# Shaping a minibinder against MTH_273, mutation by mutation

The surface that this minibinder covered on MTH_273, a UPF0098 protein from Methanothermobacter thermautotrophicus, was made mostly of loops. They offered prolines to rest against, serines for hydrogen bonds and positively charged arginines, while the strands contributed a tryptophan, a histidine and a tyrosine. Every structure and binding effect described here was predicted by computer, not measured.

Target sequence: MNLKTHAFNDRGRIPSRYTCDGENISPPLSWDGVPGEAKSLALICDDPDAPSKVWTHWVIFNIPPDSTGLEENVPDAGRLPDGSVQGYNDSGTLGYRGPCPPSGVHRYFFRLYALDTVLDLEPGASKEDVLEAMEGHVLGEAKLIGLYRRG

Starting binder, 65 residues: MSREEAEAMLEDILEEGRREGLDLEILERIINKFRNSGDFSKEGEKRLVKDIMREFPSFAKRYLH

A model of the two together, with the target as the first chain:
Amino acid sequence: MNLKTHAFNDRGRIPSRYTCDGENISPPLSWDGVPGEAKSLALICDDPDAPSKVWTHWVIFNIPPDSTGLEENVPDAGRLPDGSVQGYNDSGTLGYRGPCPPSGVHRYFFRLYALDTVLDLEPGASKEDVLEAMEGHVLGEAKLIGLYRRG
Amino acid sequence: MSREEAEAMLEDILEEGRREGLDLEILERIINKFRNSGDFSKEGEKRLVKDIMREFPSFAKRYLH
């Protein structure tokens, strides 16, 4: 499995458009190599460099297994037209909340999971809920790292 | 971080707080406590963010991560 974006290179700078210094919308994502037996995908964005804790920026799950990406600016709705479901980020909202590091360069990890099941979770599920529900169901994983510093 | 880096960070926090309509008297007290501590390490920053989270949880969750 491969996860990428046309907006930045792996370990490259996240454009300010996708951060608190711009429009604060989700970046465009694309992927390939999803196992044929996959029944759903999940994607989690978090920041291990955040001052208070590992900070969850995006939780989205039950993504159709035959999809190839997400367009930018995914709505902050709990249920999306394609059947995807969004959880709460650590800022307390549904969907994506972009980087806003108070100091230094932070690493923002986008992880895509291919699952052999559809998750029985409601909108507003936490990262921890999704991690627990997908335990033992992961067929494959991909990672994309974006960097961001304010200023 | 250096004192110069810390002052740049504090200036950004104040500007964002003003824009969000926070009580700047309270925010400046928190900022001055950090500034006067002289501790600009990761532990000092963590305490600053914790103090802001206590008084302005919505703001801290949106702008300090």

The binder met this surface with helices 1, 3 and 4 and its C-terminal residue. Each variant was made from the running best, initially the starting design, and compared with it. All mutations were in the binder.

## 1. M53G

M53, in helix 3, lay against the target's W55. With glycine there, the binder was predicted to bind worse, and it could no longer be placed reliably on the target. Glycine has no side chain to cover a tryptophan and also tends to loosen helices, so either effect may have contributed.

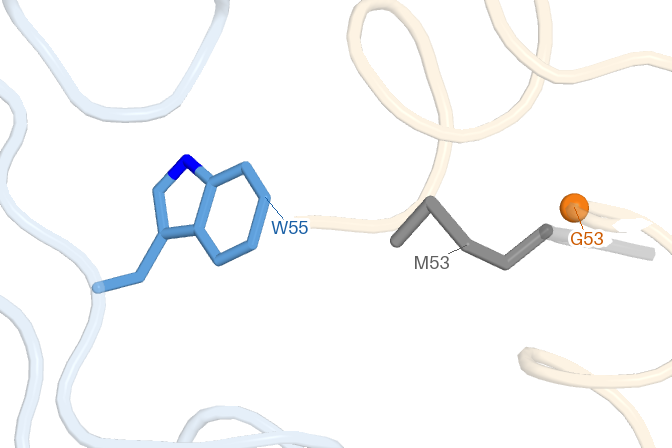
M53G beside the target's W55, with the old side chain in gray, the new residue in orange and the target's residues in blue. Throughout, dashed lines are the polar contacts of just the one model drawn; the text follows the consensus of the predictions, so the two can differ.

## 2. K46R

K46, also in helix 3, only grazed the target's P51. Arginine left predicted binding about the same and was not kept. It rested more fully on P51, but that extra contact apparently added little.

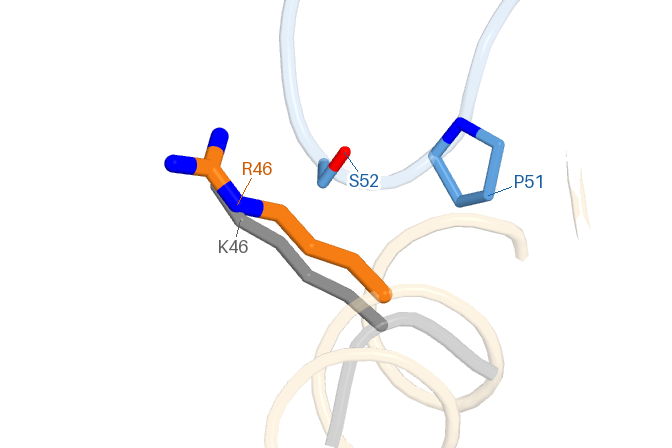
K46R with the target's P51 and S52.

## 3. E16Y, K61S and H65V

E16 in helix 1 formed a salt bridge with the target's R150. K61 in helix 4 touched the target's W55 and S91, and its backbone hydrogen-bonded to S91. The terminal H65 lay on W55 and hydrogen-bonded to the target's S52, while its backbone bonded to H57, Y108 and C100.

Replacing all three made the modelled interaction weaker and left the binder's position uncertain. Losing the salt bridge was one plausible cause, but the mutations could not be judged separately.

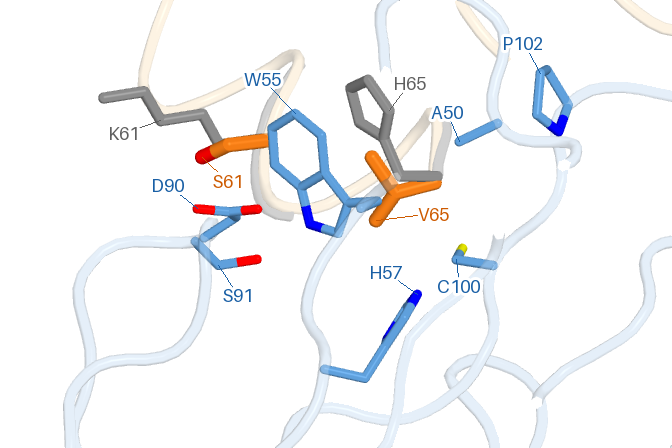
H65V and K61S among target residues including W55, H57, S91 and C100.

## 4. R18K, K33R and R62K

R18 in helix 1 and K33 in helix 2 had no lasting contact with the target, whereas R62 in helix 4 lay against the target's R97, positive charge beside positive charge. These swaps made no appreciable difference to predicted binding and were set aside.

K62 brushed the target's C20, R97 and C100, and the binder gained packing on P51 and S103 elsewhere. All three mutations preserved charge, which may explain why so little changed.

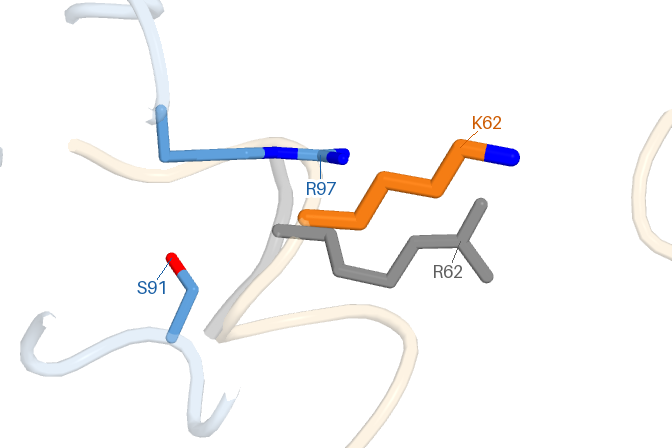
R62K near the target's S91 and R97.

## 5. M1D, K61A and R62D

The binder's first residue, M1, just reached the target's S103, while K61 sat on W55 and S91, and R62 faced R97. The modelled interaction held level, so the starting design stayed.

D1 had no steady partner, and A61 retained the lysine's contacts, suggesting that they did not need a long side chain. D62 formed a salt bridge with the target's R97, but the bridge from E16 to the target's R150 disappeared. The gain and loss may have cancelled.

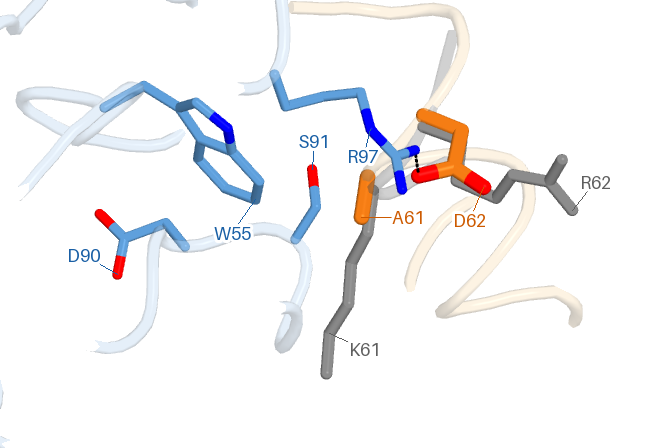
K61A and R62D with the target's W55, D90, S91 and R97.

## 6. H65V

This time H65, whose side chain met the target's S52 and W55, was changed alone. Valine was expected neither to help nor to hurt, and was not carried forward.

V65 lost the bond to S52 but lay against the target's W55 and H57 and preserved the backbone hydrogen bonds, which probably did much of this position's work. That pointed to E16Y, K61S or a combined effect as the source of the predicted loss in variant 3.

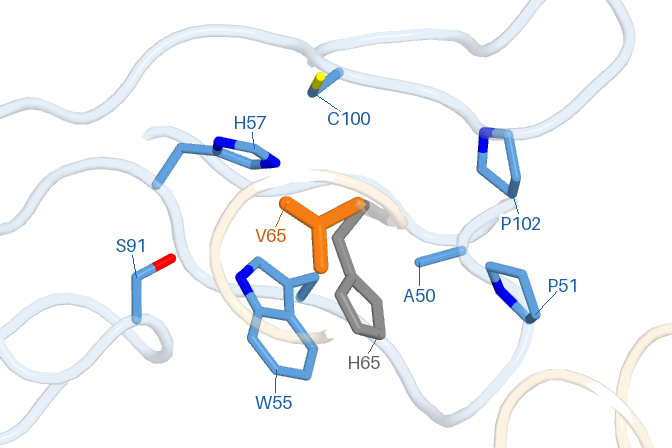
H65V among target residues including P51, W55, H57 and C100.

## 7. M1T, E16D and E45W

M1 skimmed the target's S103, E45 in helix 3 hydrogen-bonded to that same serine, and E16 paired with the target's R150. The result was a large predicted loss, with no dependable model of the complex.

Aspartate may have been too short to reach R150, and tryptophan too bulky for the place beside S103. Neither explanation was tested alone.

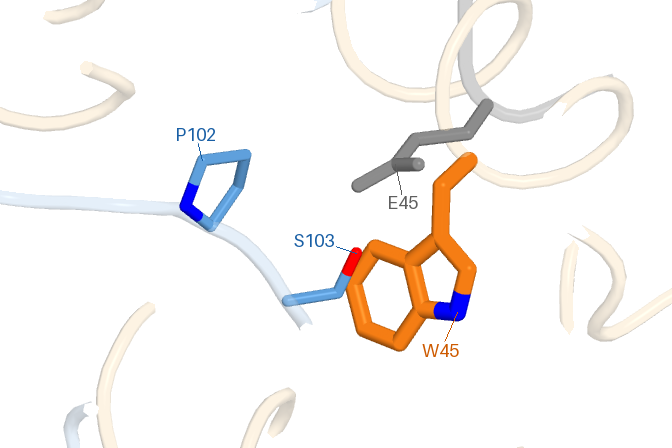
E45W beside the target's P102 and S103.

## 8. M9I

M9 in helix 1 rested on the target's P102. Isoleucine was predicted to weaken binding, and the binder's placement became unclear. Both side chains are hydrophobic, so shape was the likely issue: flexible methionine can bend around a proline ring, while isoleucine is shorter and branches near the backbone.

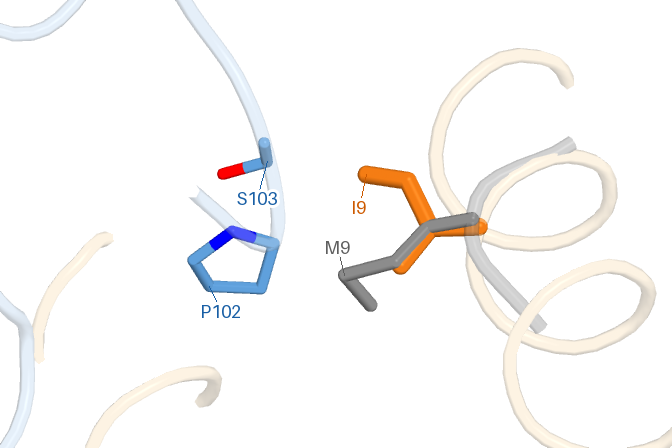
M9I next to the target's P102 and S103.

## 9. D12R

D12, a turn further along helix 1, made no consistent contact with the target. With arginine, the modelled interaction got much stronger, and this variant became the running best.

R12 hydrogen-bonded to the backbone of the target's P102 and lay along R150, while the binder's M1 settled onto S103. Arginine's reach probably turned an idle position into a useful one, with contacts that outweighed the repulsion from R150.

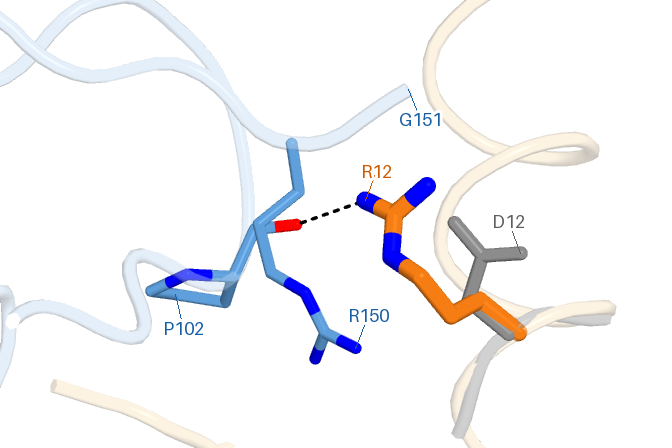
D12R with the target's P102, R150 and G151.

## 10. M53Y

M53, the partner of the target's W55, was exchanged for tyrosine. This variant was predicted to bind worse than the running best. Y53 hardly reached W55, and new packing elsewhere, on the target's P51 and C100, did not compensate. The rigid ring may have been harder to accommodate than a flexible chain.

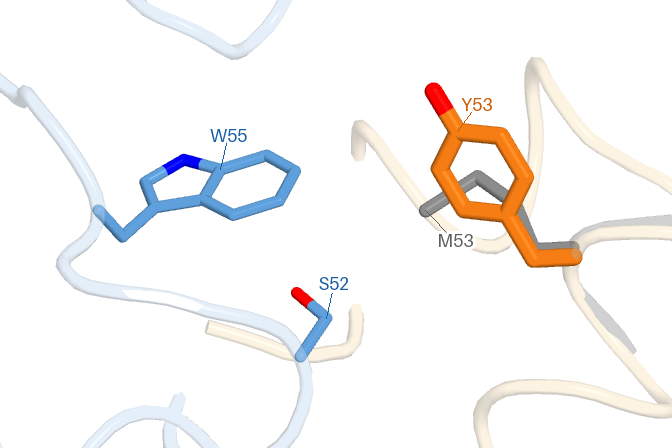
M53Y near the target's S52 and W55.

## 11. K46I, V49W and R62D

In helix 3, K46 lightly touched the target's P51 and S52, and V49 sat on P51. R62 remained near the target's R97. Together, these mutations were expected to hurt badly.

New contacts did form: I46 met P51, W49 spread across P51, S52 and W55, and D62 made a salt bridge with R97. However, the binder's M53, K61 and Y63 lost their packing on W55, S91 and C100, respectively. The large tryptophan may have displaced its neighbors, though it was never tried alone.

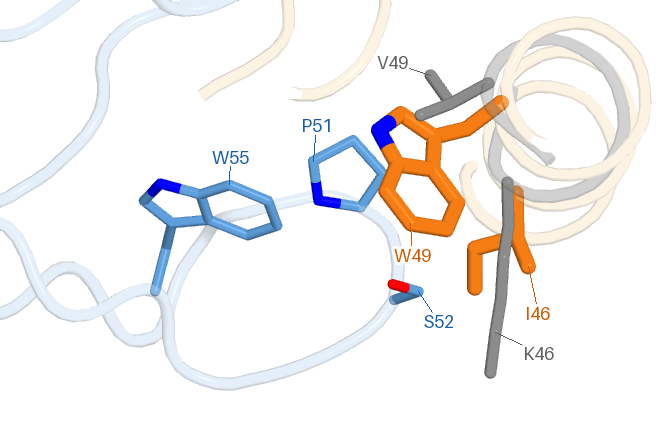
V49W and K46I with the target's P51, S52 and W55.

## 12. K50E

K50 in helix 3 had no regular partner on the target. Reversing its charge left predicted binding essentially unchanged, and the running best stood. The binder's K46 moved onto the target's P51 and S52, but E50 itself stayed unengaged, which likely explained the tolerance.

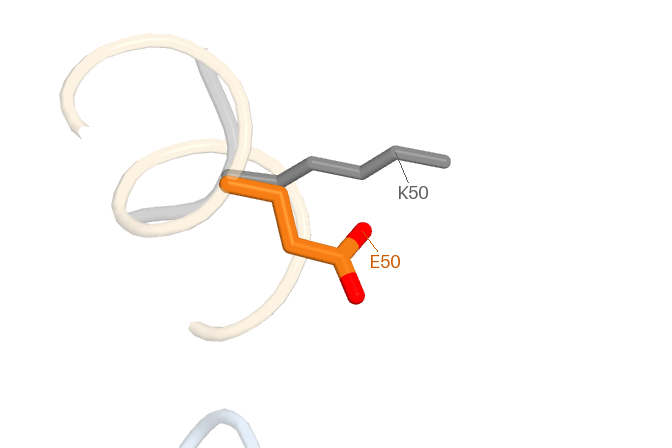
K50E, with no target residue close enough to be drawn.

## 13. R62H

R62 still held its positive charge close to the target's R97. Histidine brought a predicted gain and joined D12R in the running best.

H62 packed against R97. Elsewhere, the binder's H65 gained packing on P51 and S52 but lost its backbone bond to Y108, and the binder's Y63 left C100. A mostly neutral ring may have suited R97 by offering contact without repulsion. Charge was probably only part of it, since neither variant containing R62D had come out ahead.

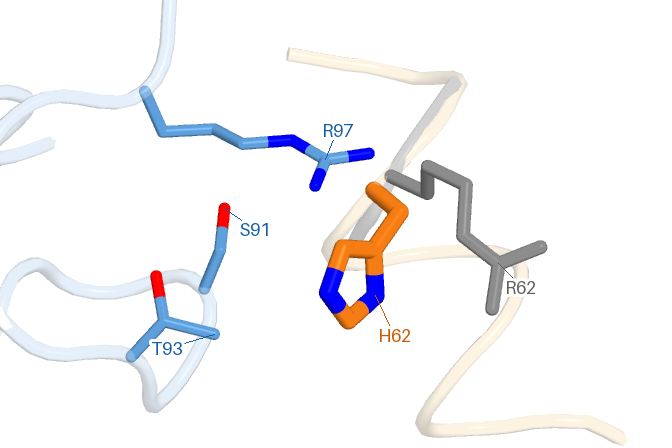
R62H beside the target's S91, T93 and R97.

## 14. H65F

H65 now touched the target's P51, S52 and W55, with a hydrogen bond to S52. The phenylalanine variant was predicted to bind about equally well and was not adopted.

F65 covered the target's A50, P51 and W55 and held the backbone bonds to H57 and C100. Nonpolar contact seemingly made up for the lost hydrogen bond.

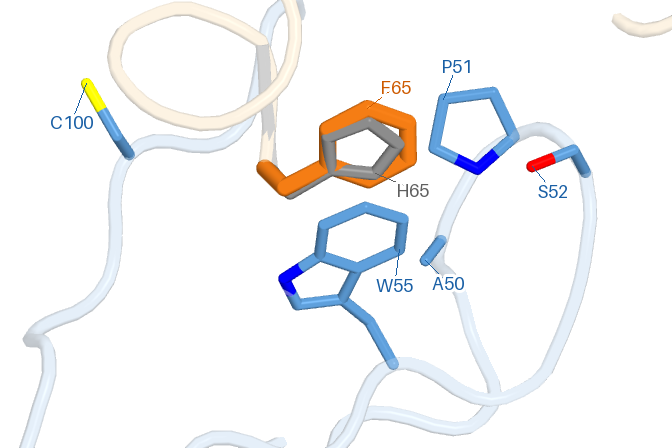
H65F with the target's A50, P51, S52, W55 and C100.

## 15. H65Y

The same histidine, against the target's P51, S52 and W55, was next replaced by tyrosine. This was predicted to strengthen binding slightly, and Y65 was carried forward.

Its contacts matched those of phenylalanine, so they did not explain the small edge. Tyrosine's hydroxyl had no identified hydrogen-bond partner on the target.

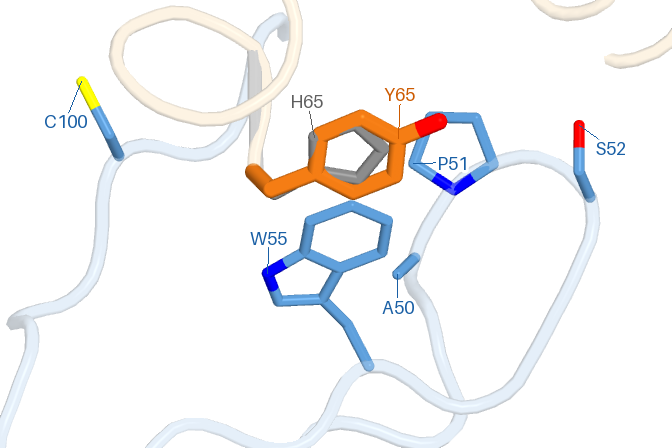
H65Y with the target's A50, P51, S52, W55 and C100.

## 16. K50E, M53E and H62K

In the running best, K50 grazed the target's S52, M53 lay on W55 and H62 leaned on R97. Changing all three produced no clear predicted gain or loss, and the variant was dropped.

The new side chains made only glancing contacts, while the binder's Y65 added packing on S52. Given the earlier results at position 53, the tolerance of glutamate was surprising. Y65 or the accompanying mutations may have compensated, but the contacts did not settle it.

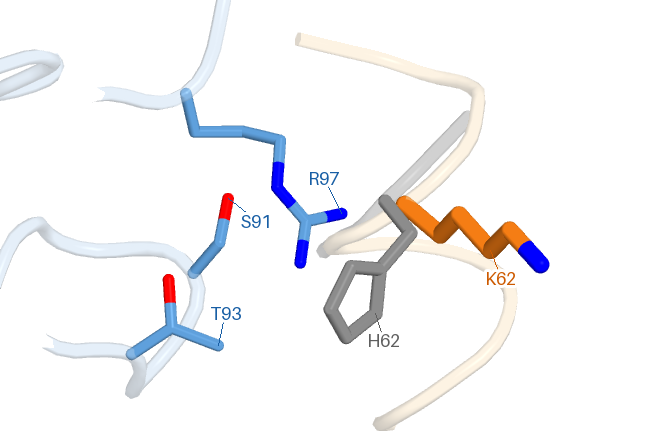
H62K near the target's S91, T93 and R97.

## 17. K50E, S58D and H62R

K50 was at the edge of the target's S52, S58 in helix 4 had no stable target contact, and H62 rested on the target's R97. The modelled interaction got slightly stronger, and all three mutations entered the running best.

E50 hydrogen-bonded to S52, D58 found no steady partner, and the restored R62 packed on R97 despite their like charges. The new bond may have helped, or D58 may have tempered the nearby positive charge. No single mutation could take the credit, particularly as K50E alone had been neutral earlier.

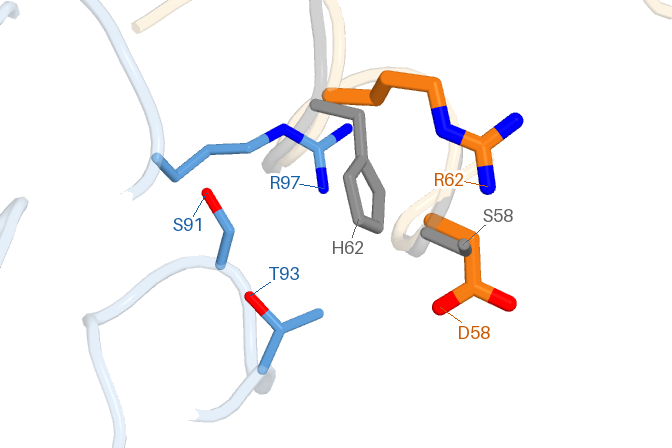
H62R and S58D with the target's S91, T93 and R97.

## 18. E16W

E16, still salt-bridged to the target's R150, was changed to tryptophan. The mutation was predicted to weaken binding and was not kept.

W16 packed on the target's C20 instead, and the binder's R12 lost its packing on R150, although Y63 of the binder gained a backbone bond to that arginine. Glutamate had probably both held R150 and made it easier for the positive R12 to lie beside it.

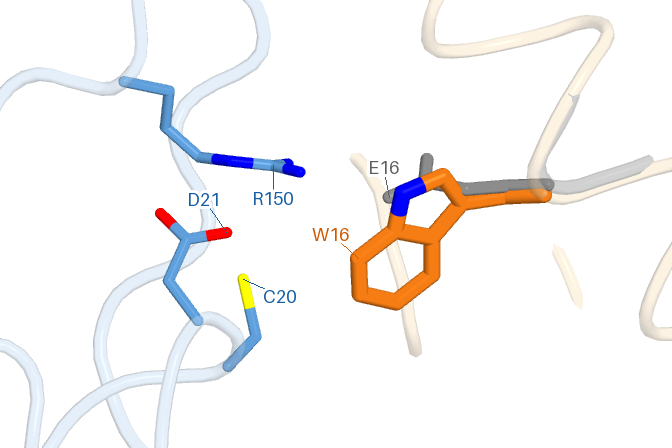
E16W near the target's C20, D21 and R150.

## What this target wants from a binder

The best design overall was variant 17: MSREEAEAMLERILEEGRREGLDLEILERIINKFRNSGDFSKEGEKRLVEDIMREFPDFAKRYLY

It carried D12R, K50E, S58D and H65Y, with position 62 back at its original arginine. It was predicted to bind far better than the start, and its interface was modelled with confidence.

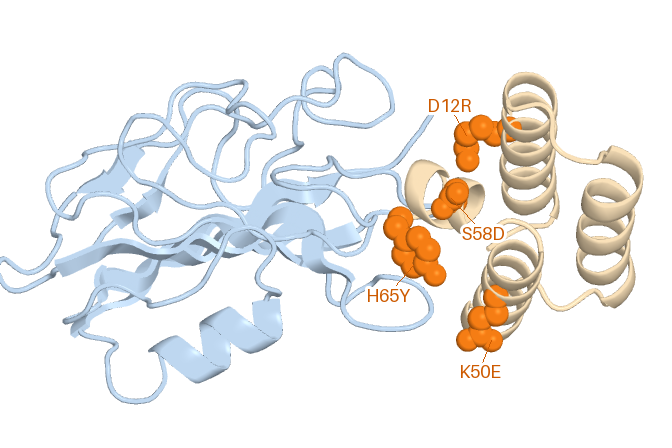
The final complex, with the target in pale blue, the binder in pale orange and the side chains that differ from the start as orange spheres.

In helix 1, the predictions favored methionine at 9 on the target's P102, arginine at 12 reaching that proline's backbone, and glutamate at 16 paired with the target's R150. D12R gave the largest predicted gain, while isoleucine at 9 and every variant that replaced E16 fared worse.

In helix 3, they favored glutamate at 45 by the target's S103, compact valine at 49 on P51 and flexible methionine at 53 on W55, with glutamate at 50 a possible extra at S52. Glycine and tyrosine at 53 were expected to hurt, though glutamate was tolerated in one combination. Tryptophan at 45 or 49 appeared only in combined variants, both with large predicted losses.

Toward the C terminus, backbone hydrogen bonds from position 61 to the target's S91, and from 65 to H57 and C100, survived side-chain changes. Position 65 accepted several residues able to cover W55, with a slight preference for tyrosine. At 62, facing the target's R97, histidine was favored as a single mutation, and arginine served alongside E50 and D58. Overall, the predictions favored adding contacts that left the packing on the target's prolines and tryptophan intact, and avoiding bulk that disturbed it.